Student: The target is a DUF2288 domain-containing protein from Betaproteobacteria: MNDNLLNDKLNLETARISWNELQPHFARGAAVYVSADLDLIQTARLMADDDAAALGELMKQGRFGVVSEEQAHRFLAANQAMWAVVVAPWVLVQPCTGE

The starting binder is a nanobody: EVQLVESGGGVVQPGRSLRLSCAASGFLIMFSGLSWVRQAPGKGLEWIGDIGALGDLKYNPSLKSLVTISRDDSTNTLYLQMNSLRAEDTAIYYCAKARMGSLTQLSLWGKGTLVTVSS

Predicted structure:
Amino acid sequence: MNDNLLNDKLNLETARISWNELQPHFARGAAVYVSADLDLIQTARLMADDDAAALGELMKQGRFGVVSEEQAHRFLAANQAMWAVVVAPWVLVQPCTGE
Amino acid sequence: EVQLVESGGGVVQPGRSLRLSCAASGFLIMFSGLSWVRQAPGKGLEWIGDIGALGDLKYNPSLKSLVTISRDDSTNTLYLQMNSLRAEDTAIYYCAKARMGSLTQLSLWGKGTLVTVSS
Repeated sequence: MNDNLLNDKLNLETARISWNELQPHFARGAAVYVSADLDLIQTARLMADDDAAALGELMKQGRFGVVSEEQAHRFLAANQAMWAVVVAPWVLVQPCTGE
Repeated sequence: EVQLVESGGGVVQPGRSLRLSCAASGFLIMFSGLSWVRQAPGKGLEWIGDIGALGDLKYNPSLKSLVTISRDDSTNTLYLQMNSLRAEDTAIYYCAKARMGSLTQLSLWGKGTLVTVSS
């Protein structure tokens, strides 16, 4: 897929949503955490491109990975507002850090 | 480099069990859909089963009682457990990786490992 076309599609599919509404995706294991300091669309592109080296490095840093139960508990307690984008079958979720 | 390497094949007696391995490099199997496929001598490809990116399993109904697919994310390895082997299970066994989100487009294949079921 052309890089510009993929980025445009991912931007159009990005949604702001509360953690409460994301819990079904977490329950089926499809929610993937993206640190607030990362570019969500660029991270989604890495995942769509199967970039194991880049994703693996982010995982080592704790900035990317399947949402853990500990993270989900914290997000639930705060009803954390999240940016979300689908890279099927995954839903990448990133905490909103401001309004 | 992105690749899949099957191992564990060999000559086994009927009724025995065998576990095949498929080592992946260059991509993370925990985010990937993967398949096992075999080809018996003189025959076409036969689908054995899939493990989806989220760990969901599907099997060829005719083989379901014979096989189990699993994966180990920590070693980036896919497995095929085969039980009660019969002469008709003699084949080259391949693992394959699907494109993101689709098991119908297998884009990367291993070299295969030969299993011969013989007395």

Where do they meet?

Tutor: At a mostly hydrophobic site. Numbering each chain sequentially, the binder's CDR1 loop sets Leu28 against the target's helical Ala52 and Leu55, Met30 against Met59, and Phe31 against Met47, Phe64 and Trp90. In CDR2, Ala53 and Leu54 cover target Pro89 and Trp90, with Leu54 also reaching Ala30. In CDR3, Lys97 forms a salt bridge with target Asp50. All the structures and outcomes we discuss are a model's predictions, plausible but untested by experiment.

Student: What happens with binder Leu28 to Phe, Met30 to Phe and Met100 to Ser?

Tutor: That mutant underperforms in silico, so the start remains our baseline. The model cannot place it reliably, leaving its contacts unknown. Rigid rings may fit target Ala52, Leu55 and Met59 less well than the aliphatic chains do, but the three changes cannot be separated.

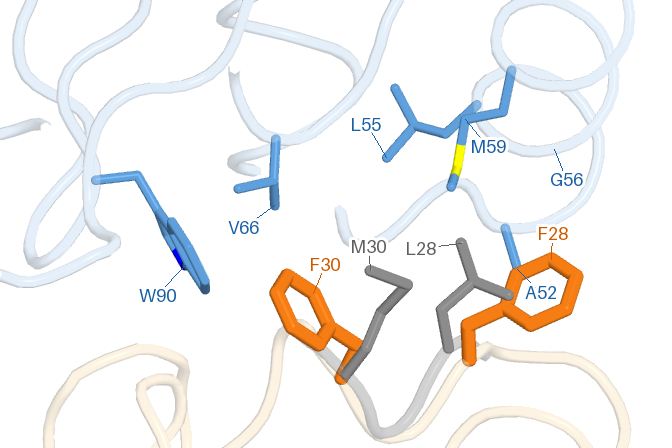
Binder Leu28 to Phe and Met30 to Phe, overlaid on the earlier pose near target Leu55 and Met59, with old side chains gray, new ones orange and target residues blue. The close-ups each come from a single predicted structure, whose polar contacts are dashed; the text counts only contacts that most of the models share.

Student: And Ala53 to Phe, Met100 to Arg and Gln105 to Glu?

Tutor: This is superior by the score and becomes the baseline. Met100 only grazes the target, whereas Arg100 forms a salt bridge with Asp50, hydrogen-bonds to the Met47 backbone and lies against Asp50 and Trp90. Its positive, hydrogen-donating tip suits that spot and probably helps. Phe53 may contribute too, offering target Pro89 and Trp90 a ring in place of a methyl. Position 105 makes no lasting contact either way.

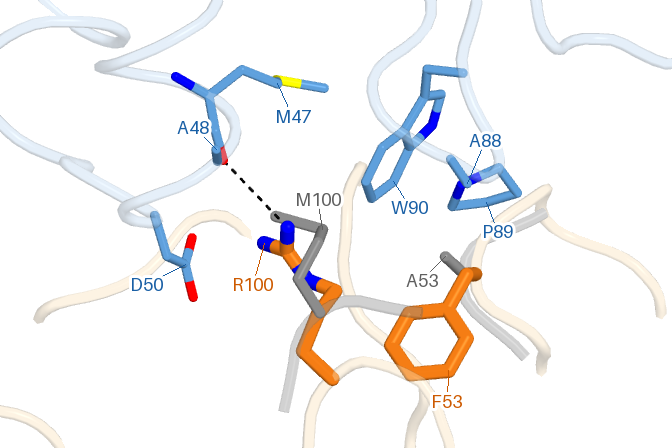
Binder Met100 to Arg and Ala53 to Phe, beside target Met47, Asp50, Pro89 and Trp90.

Student: What about Gly26 to Ser with Met30 to Ile?

Tutor: It is inferior by the score and is dropped. Position 26 skims target Ala52 as before, while Ile30 only brushes Met59 and Val66. Losing methionine's closer packing against Met59 may be the cost.

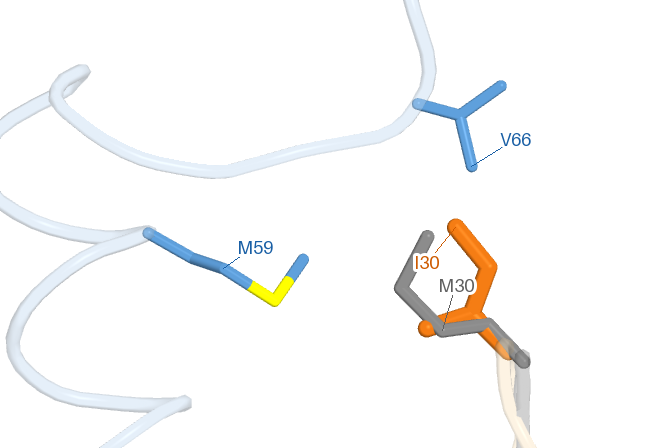
Binder Met30 to Ile, near target Met59 and Val66.

Student: Met30 to Phe, Phe31 to Trp and Arg100 to Ile?

Tutor: The mutant underperforms badly in silico, with no dependable placement. Baseline Phe31 nestles among target Val32, Met47, Phe64, Val66 and Trp90, where tryptophan may be too large. Isoleucine also cannot reproduce arginine's salt bridge.

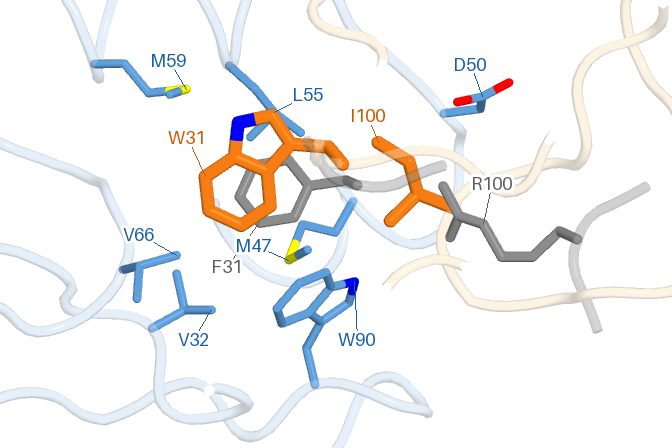
Binder Phe31 to Trp and Arg100 to Ile, with target Met47, Asp50 and Trp90.

Student: How do Leu28 to Phe, Ile29 to Val and Arg100 to Ser fare?

Tutor: Together they are far inferior by the score, and the binding geometry is uncertain. Ile29 has no stable contact to lose, so I suspect the loss of arginine at target Asp50, the ring beside Ala52 and Leu55, or both.

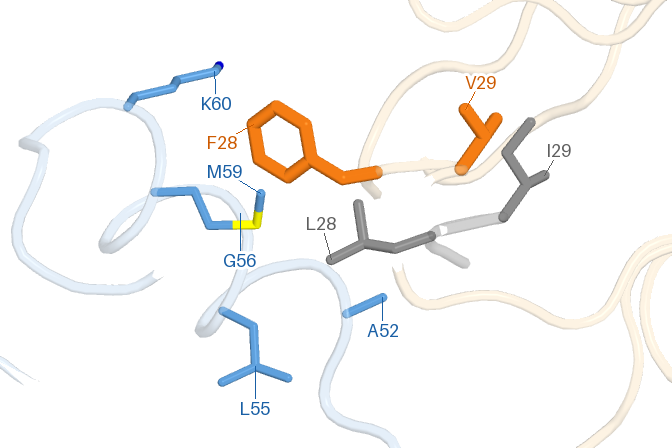
Binder Leu28 to Phe and Ile29 to Val, near target Ala52, Leu55 and Met59.

Student: Suppose we change Leu28 to Asp and Leu54 to Trp?

Tutor: That heavily underperforms in silico, and no clear pose emerges. Aspartate would bring a charge to nonpolar target Ala52 and Leu55, while tryptophan might crowd the space by Ala30, Pro89 and Trp90.

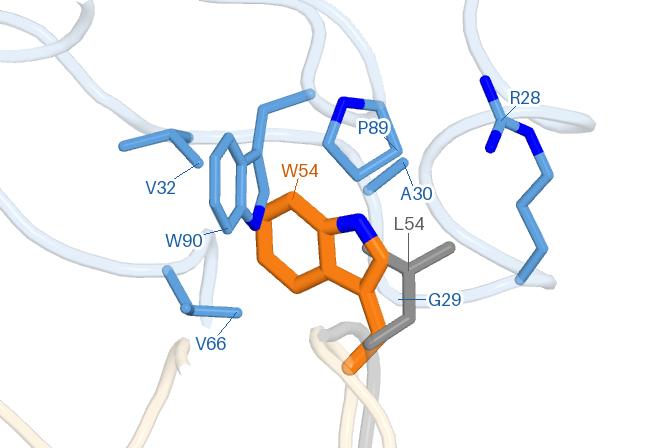
Binder Leu54 to Trp, overlaid on the earlier pose beside target Ala30, Pro89 and Trp90.

Student: What of Phe27 to Met and Leu54 to Ile?

Tutor: The pair outperforms the baseline in silico, and both changes carry forward. Position 27 still just grazes target Ala52. Ile54, branched nearer its backbone, keeps Ala30 and Pro89 but leaves Trp90. Meanwhile binder Phe53 gains a backbone hydrogen bond to Trp90, and Leu28 extends to target Gly56 and Met59. The benefit may come from the loops settling differently.

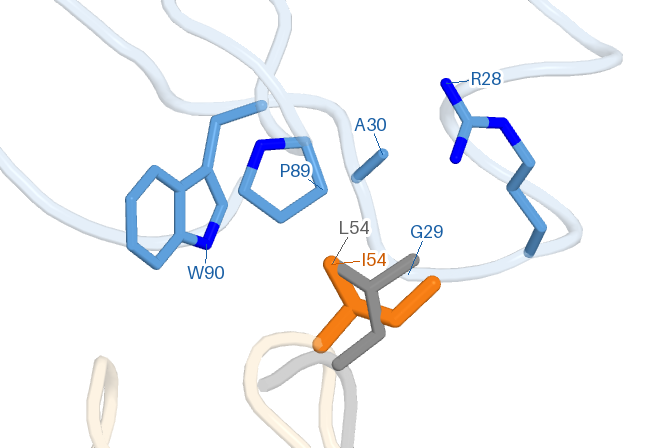
Binder Leu54 to Ile, with target Ala30, Pro89 and Trp90.

Student: And Ile29 to Val, Met30 to Leu and Ser102 to Asp?

Tutor: By the score this mutant is superior, making it the new baseline. Leu30 retains target Val66 but gives up Met59, and positions 29 and 102 have no steady contact before or after. The contacts do not explain the gain.

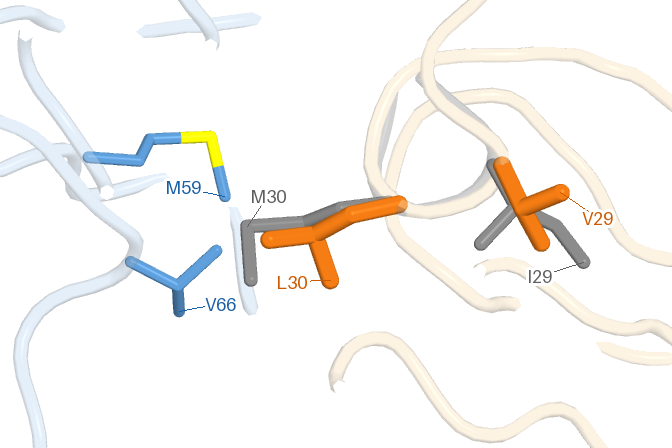
Binder Met30 to Leu and Ile29 to Val, with target Met59 and Val66.

Student: Leu28 to Met, Phe31 to Thr and Ile54 to Ala?

Tutor: It underperforms by a wide margin in silico and cannot be positioned with confidence. Threonine would probably underfill the hydrophobic pocket around Phe31, and alanine offers target Ala30 and Pro89 less surface. Methionine might also disturb the packing against the helix.

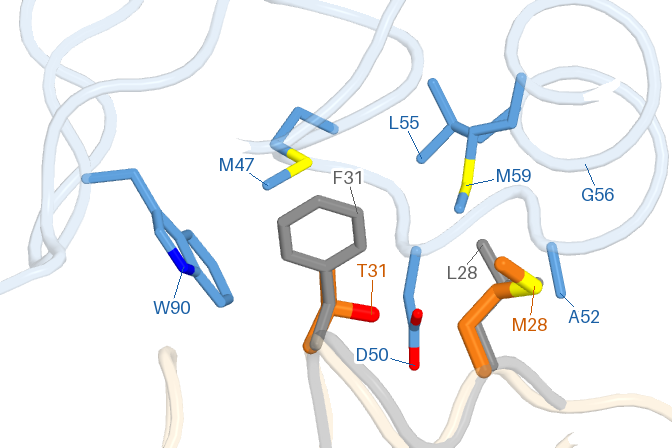
Binder Phe31 to Thr and Leu28 to Met, overlaid on the earlier pose near target Met47, Leu55 and Trp90.

Student: What comes of Leu28 to Ile with Ile54 to Phe?

Tutor: A mutant far inferior by the score. Phe54 adds target Gly29 and Trp90, but Ile28 loses Gly56, and binder Phe53 loses its backbone hydrogen bond. Arg100 gains target Pro89 and Ala48, including a hydrogen bond to the latter's backbone, while ceasing to pack against Asp50. The added contacts seem to come at the expense of a better fit.

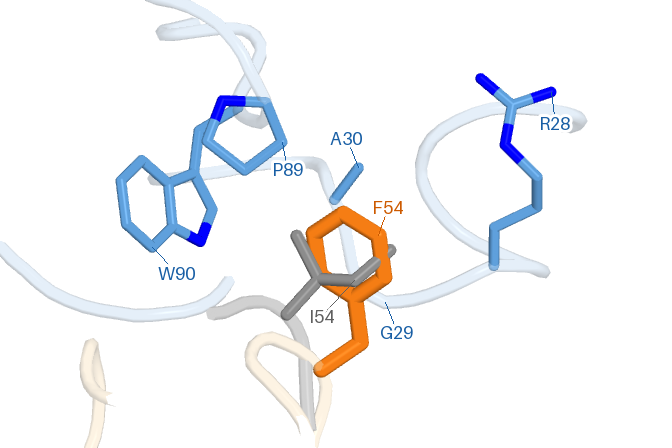
Binder Ile54 to Phe, beside target Gly29, Ala30, Pro89 and Trp90.

Student: How about Gly26 to Asn, Phe31 to Leu and Arg100 to Ile?

Tutor: In silico it underperforms severely, with no trustworthy pose. Leucine is hydrophobic but lacks the flat ring that meets target Phe64 and Trp90, and isoleucine lacks arginine's polar tip. Either loss could matter.

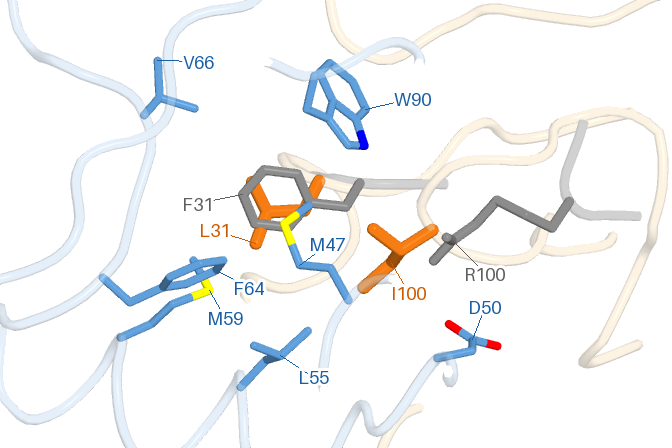
Binder Phe31 to Leu and Arg100 to Ile, with target Asp50, Phe64 and Trp90.

Student: Gly26 to Met and Arg100 to His?

Tutor: Far inferior by the score, and its placement is unresolved. Histidine is shorter than arginine and mostly neutral, so it probably cannot engage both target Asp50 and the Met47 backbone. Replacing the flexible glycine near target Ala52 may also hurt.

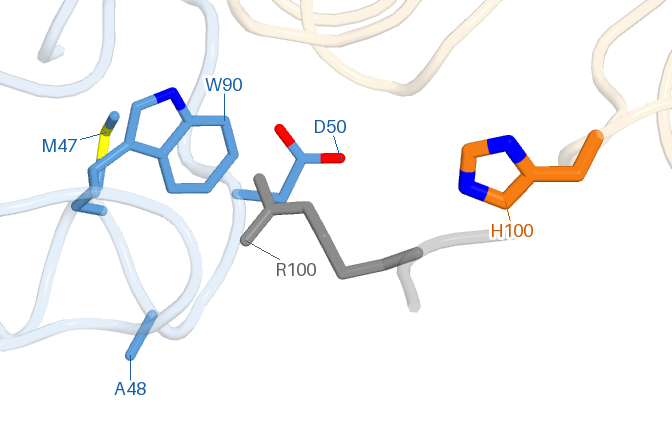
Binder Arg100 to His, overlaid on the earlier pose near target Met47, Asp50 and Trp90.

Student: What if we change Phe53 to Ala and Ile54 to Leu?

Tutor: Restoring those starting residues underperforms greatly in silico. Ala53 still touches target Trp90 but loses the backbone hydrogen bond, while Leu54 regains Trp90. Binder Arg100, though unchanged, loses its salt bridge and its packing against Asp50 and Trp90. This suggests that CDR2 helps hold the binder where the arginine can work.

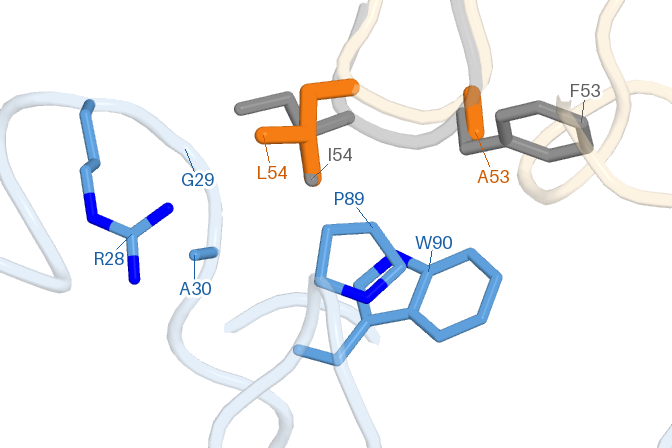
Binder Ile54 to Leu and Phe53 to Ala, beside target Ala30, Pro89 and Trp90.

Student: And Leu28 to Phe, Leu30 to Arg and Phe53 to Ala?

Tutor: The score rates that far inferior, and the model finds no convincing arrangement. A ring might crowd the target helix at Gly56, arginine would put a charge near Val66, and alanine would cover less of Trp90.

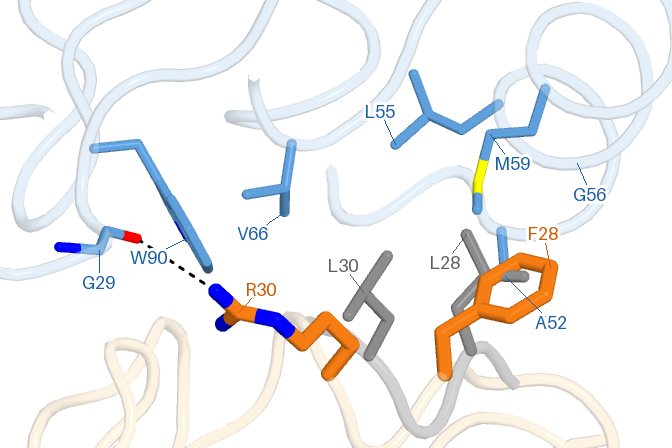
Binder Leu28 to Phe and Leu30 to Arg, with target Gly56, Met59 and Val66.

Student: Phe53 to Ala with Arg100 to Ser?

Tutor: It underperforms sharply in silico. Ser100 makes no lasting contact, so arginine's links to target Met47, Asp50 and Trp90 disappear, presumably beyond serine's reach. Ala53 touches Trp90 without the hydrogen bond, and binder Leu28 slips off Gly56 and Met59.

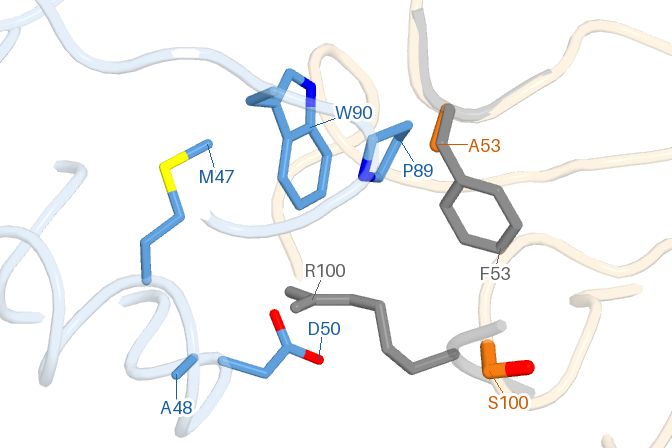
Binder Arg100 to Ser and Phe53 to Ala, near target Met47, Asp50 and Trp90.

Student: What do Leu28 to Tyr, Phe31 to Trp and Arg100 to Val give?

Tutor: A design greatly inferior by the score, with no reliable pose. Larger rings may overfill the spaces by target Leu55 and Phe64, and valine has no charge to pair with Asp50.

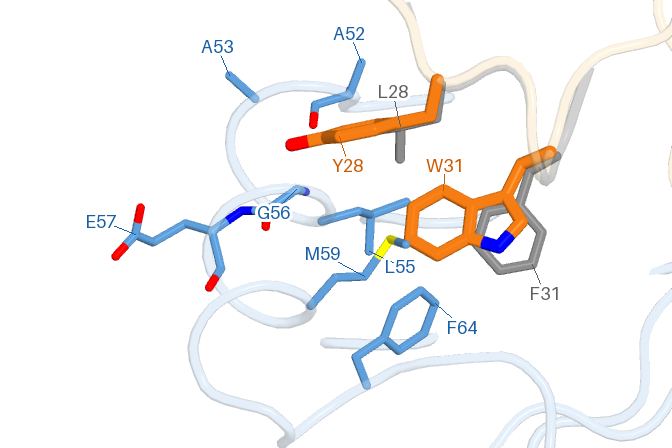
Binder Phe31 to Trp and Leu28 to Tyr, overlaid on the earlier pose by target Leu55, Met59 and Phe64.

Student: Leu30 to Tyr, Phe31 to Val and Arg100 to Tyr?

Tutor: This strongly underperforms in silico, and where it sits is unclear. Valine probably leaves Phe31's pocket partly empty, Tyr30 adds bulk near target Val66, and neutral Tyr100 cannot form the salt bridge.

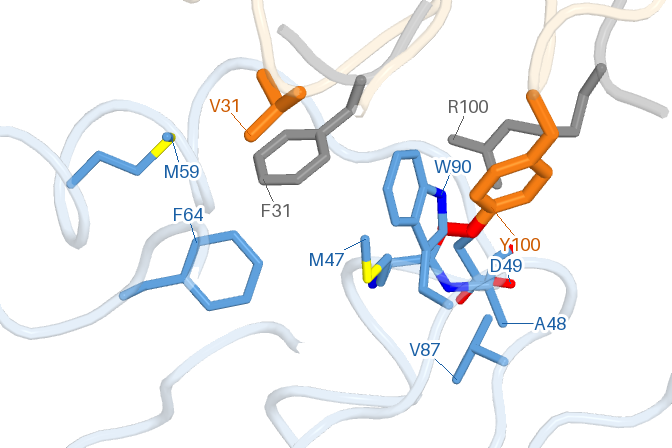
Binder Phe31 to Val and Arg100 to Tyr, with target Met47, Phe64 and Trp90.

Student: How does Gly26 to Tyr with Phe31 to Trp do?

Tutor: It is far inferior by the score, lacking a settled pose even with Arg100 retained. That fits the idea that tryptophan is too big for the pocket, although tyrosine near target Ala52 could also be responsible.

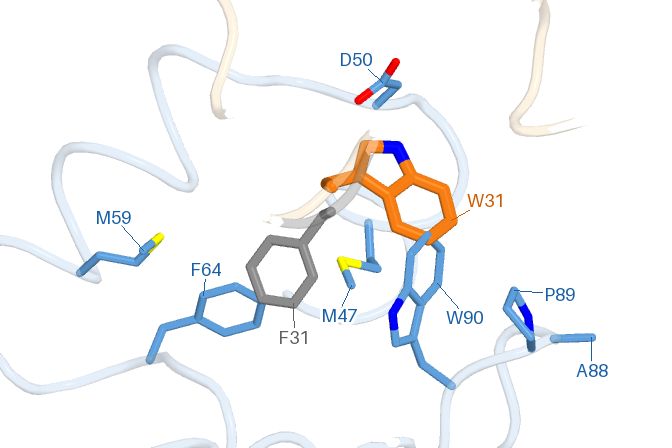
Binder Phe31 to Trp, overlaid on the earlier pose among target Met47, Phe64 and Trp90.

Student: And Leu30 to Val with Lys58 to Asn?

Tutor: That outperforms the baseline in silico, and both changes stay. The smaller Val30 rests on target Met59 instead of Val66, while position 58 in CDR2 has no steady contact in either form. Since leaving Met59 accompanies an earlier gain, the contacts offer no simple explanation.

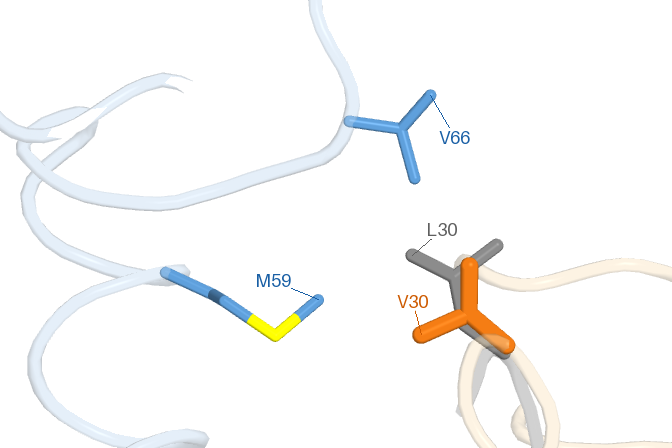
Binder Leu30 to Val, beside target Met59 and Val66.

Student: Which design comes out best overall?

Tutor: That one, which is far superior to the start by the score. It carries Phe27 to Met, Ile29 to Val, Met30 to Val, Ala53 to Phe, Leu54 to Ile, Lys58 to Asn, Met100 to Arg, Ser102 to Asp and Gln105 to Glu, and its interface is confidently predicted.

Its sequence is: EVQLVESGGGVVQPGRSLRLSCAASGMLVVFSGLSWVRQAPGKGLEWIGDIGFIGDLNYNPSLKSLVTISRDDSTNTLYLQMNSLRAEDTAIYYCAKARRGDLTELSLWGKGTLVTVSS

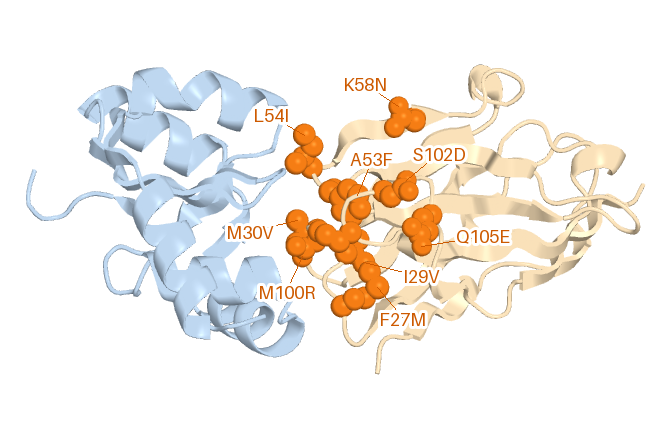
The whole final complex, with the target pale blue, the binder pale orange and side chains that differ from the start as orange spheres.

Student: So what does this target want from a binder?

Tutor: The predictions favor closely fitted hydrophobic side chains alongside one charged anchor. In CDR1, that means Phe31 among target Val32, Met47, Phe64, Val66 and Trp90, Leu28 along the helix from Ala52 to Met59, and a modest nonpolar residue such as Val30 against Met59. In CDR2, they favor aromatic Phe53 against target Pro89 and Trp90, with its backbone hydrogen bond, and Ile54 against Arg28, Gly29, Ala30 and Pro89. In CDR3, Arg100 supplies the length and charge to engage target Asp50 and the Met47 backbone.

They disfavor mutants that replace Arg100, enlarge or shrink Phe31, return Phe53 to alanine, put rings at binder positions 28, 30 or 54, or put charges at 28 or 30. Every mutant combines changes, so these preferences are inferences, but they point toward matching each side chain's size and shape to its space while preserving the salt bridge.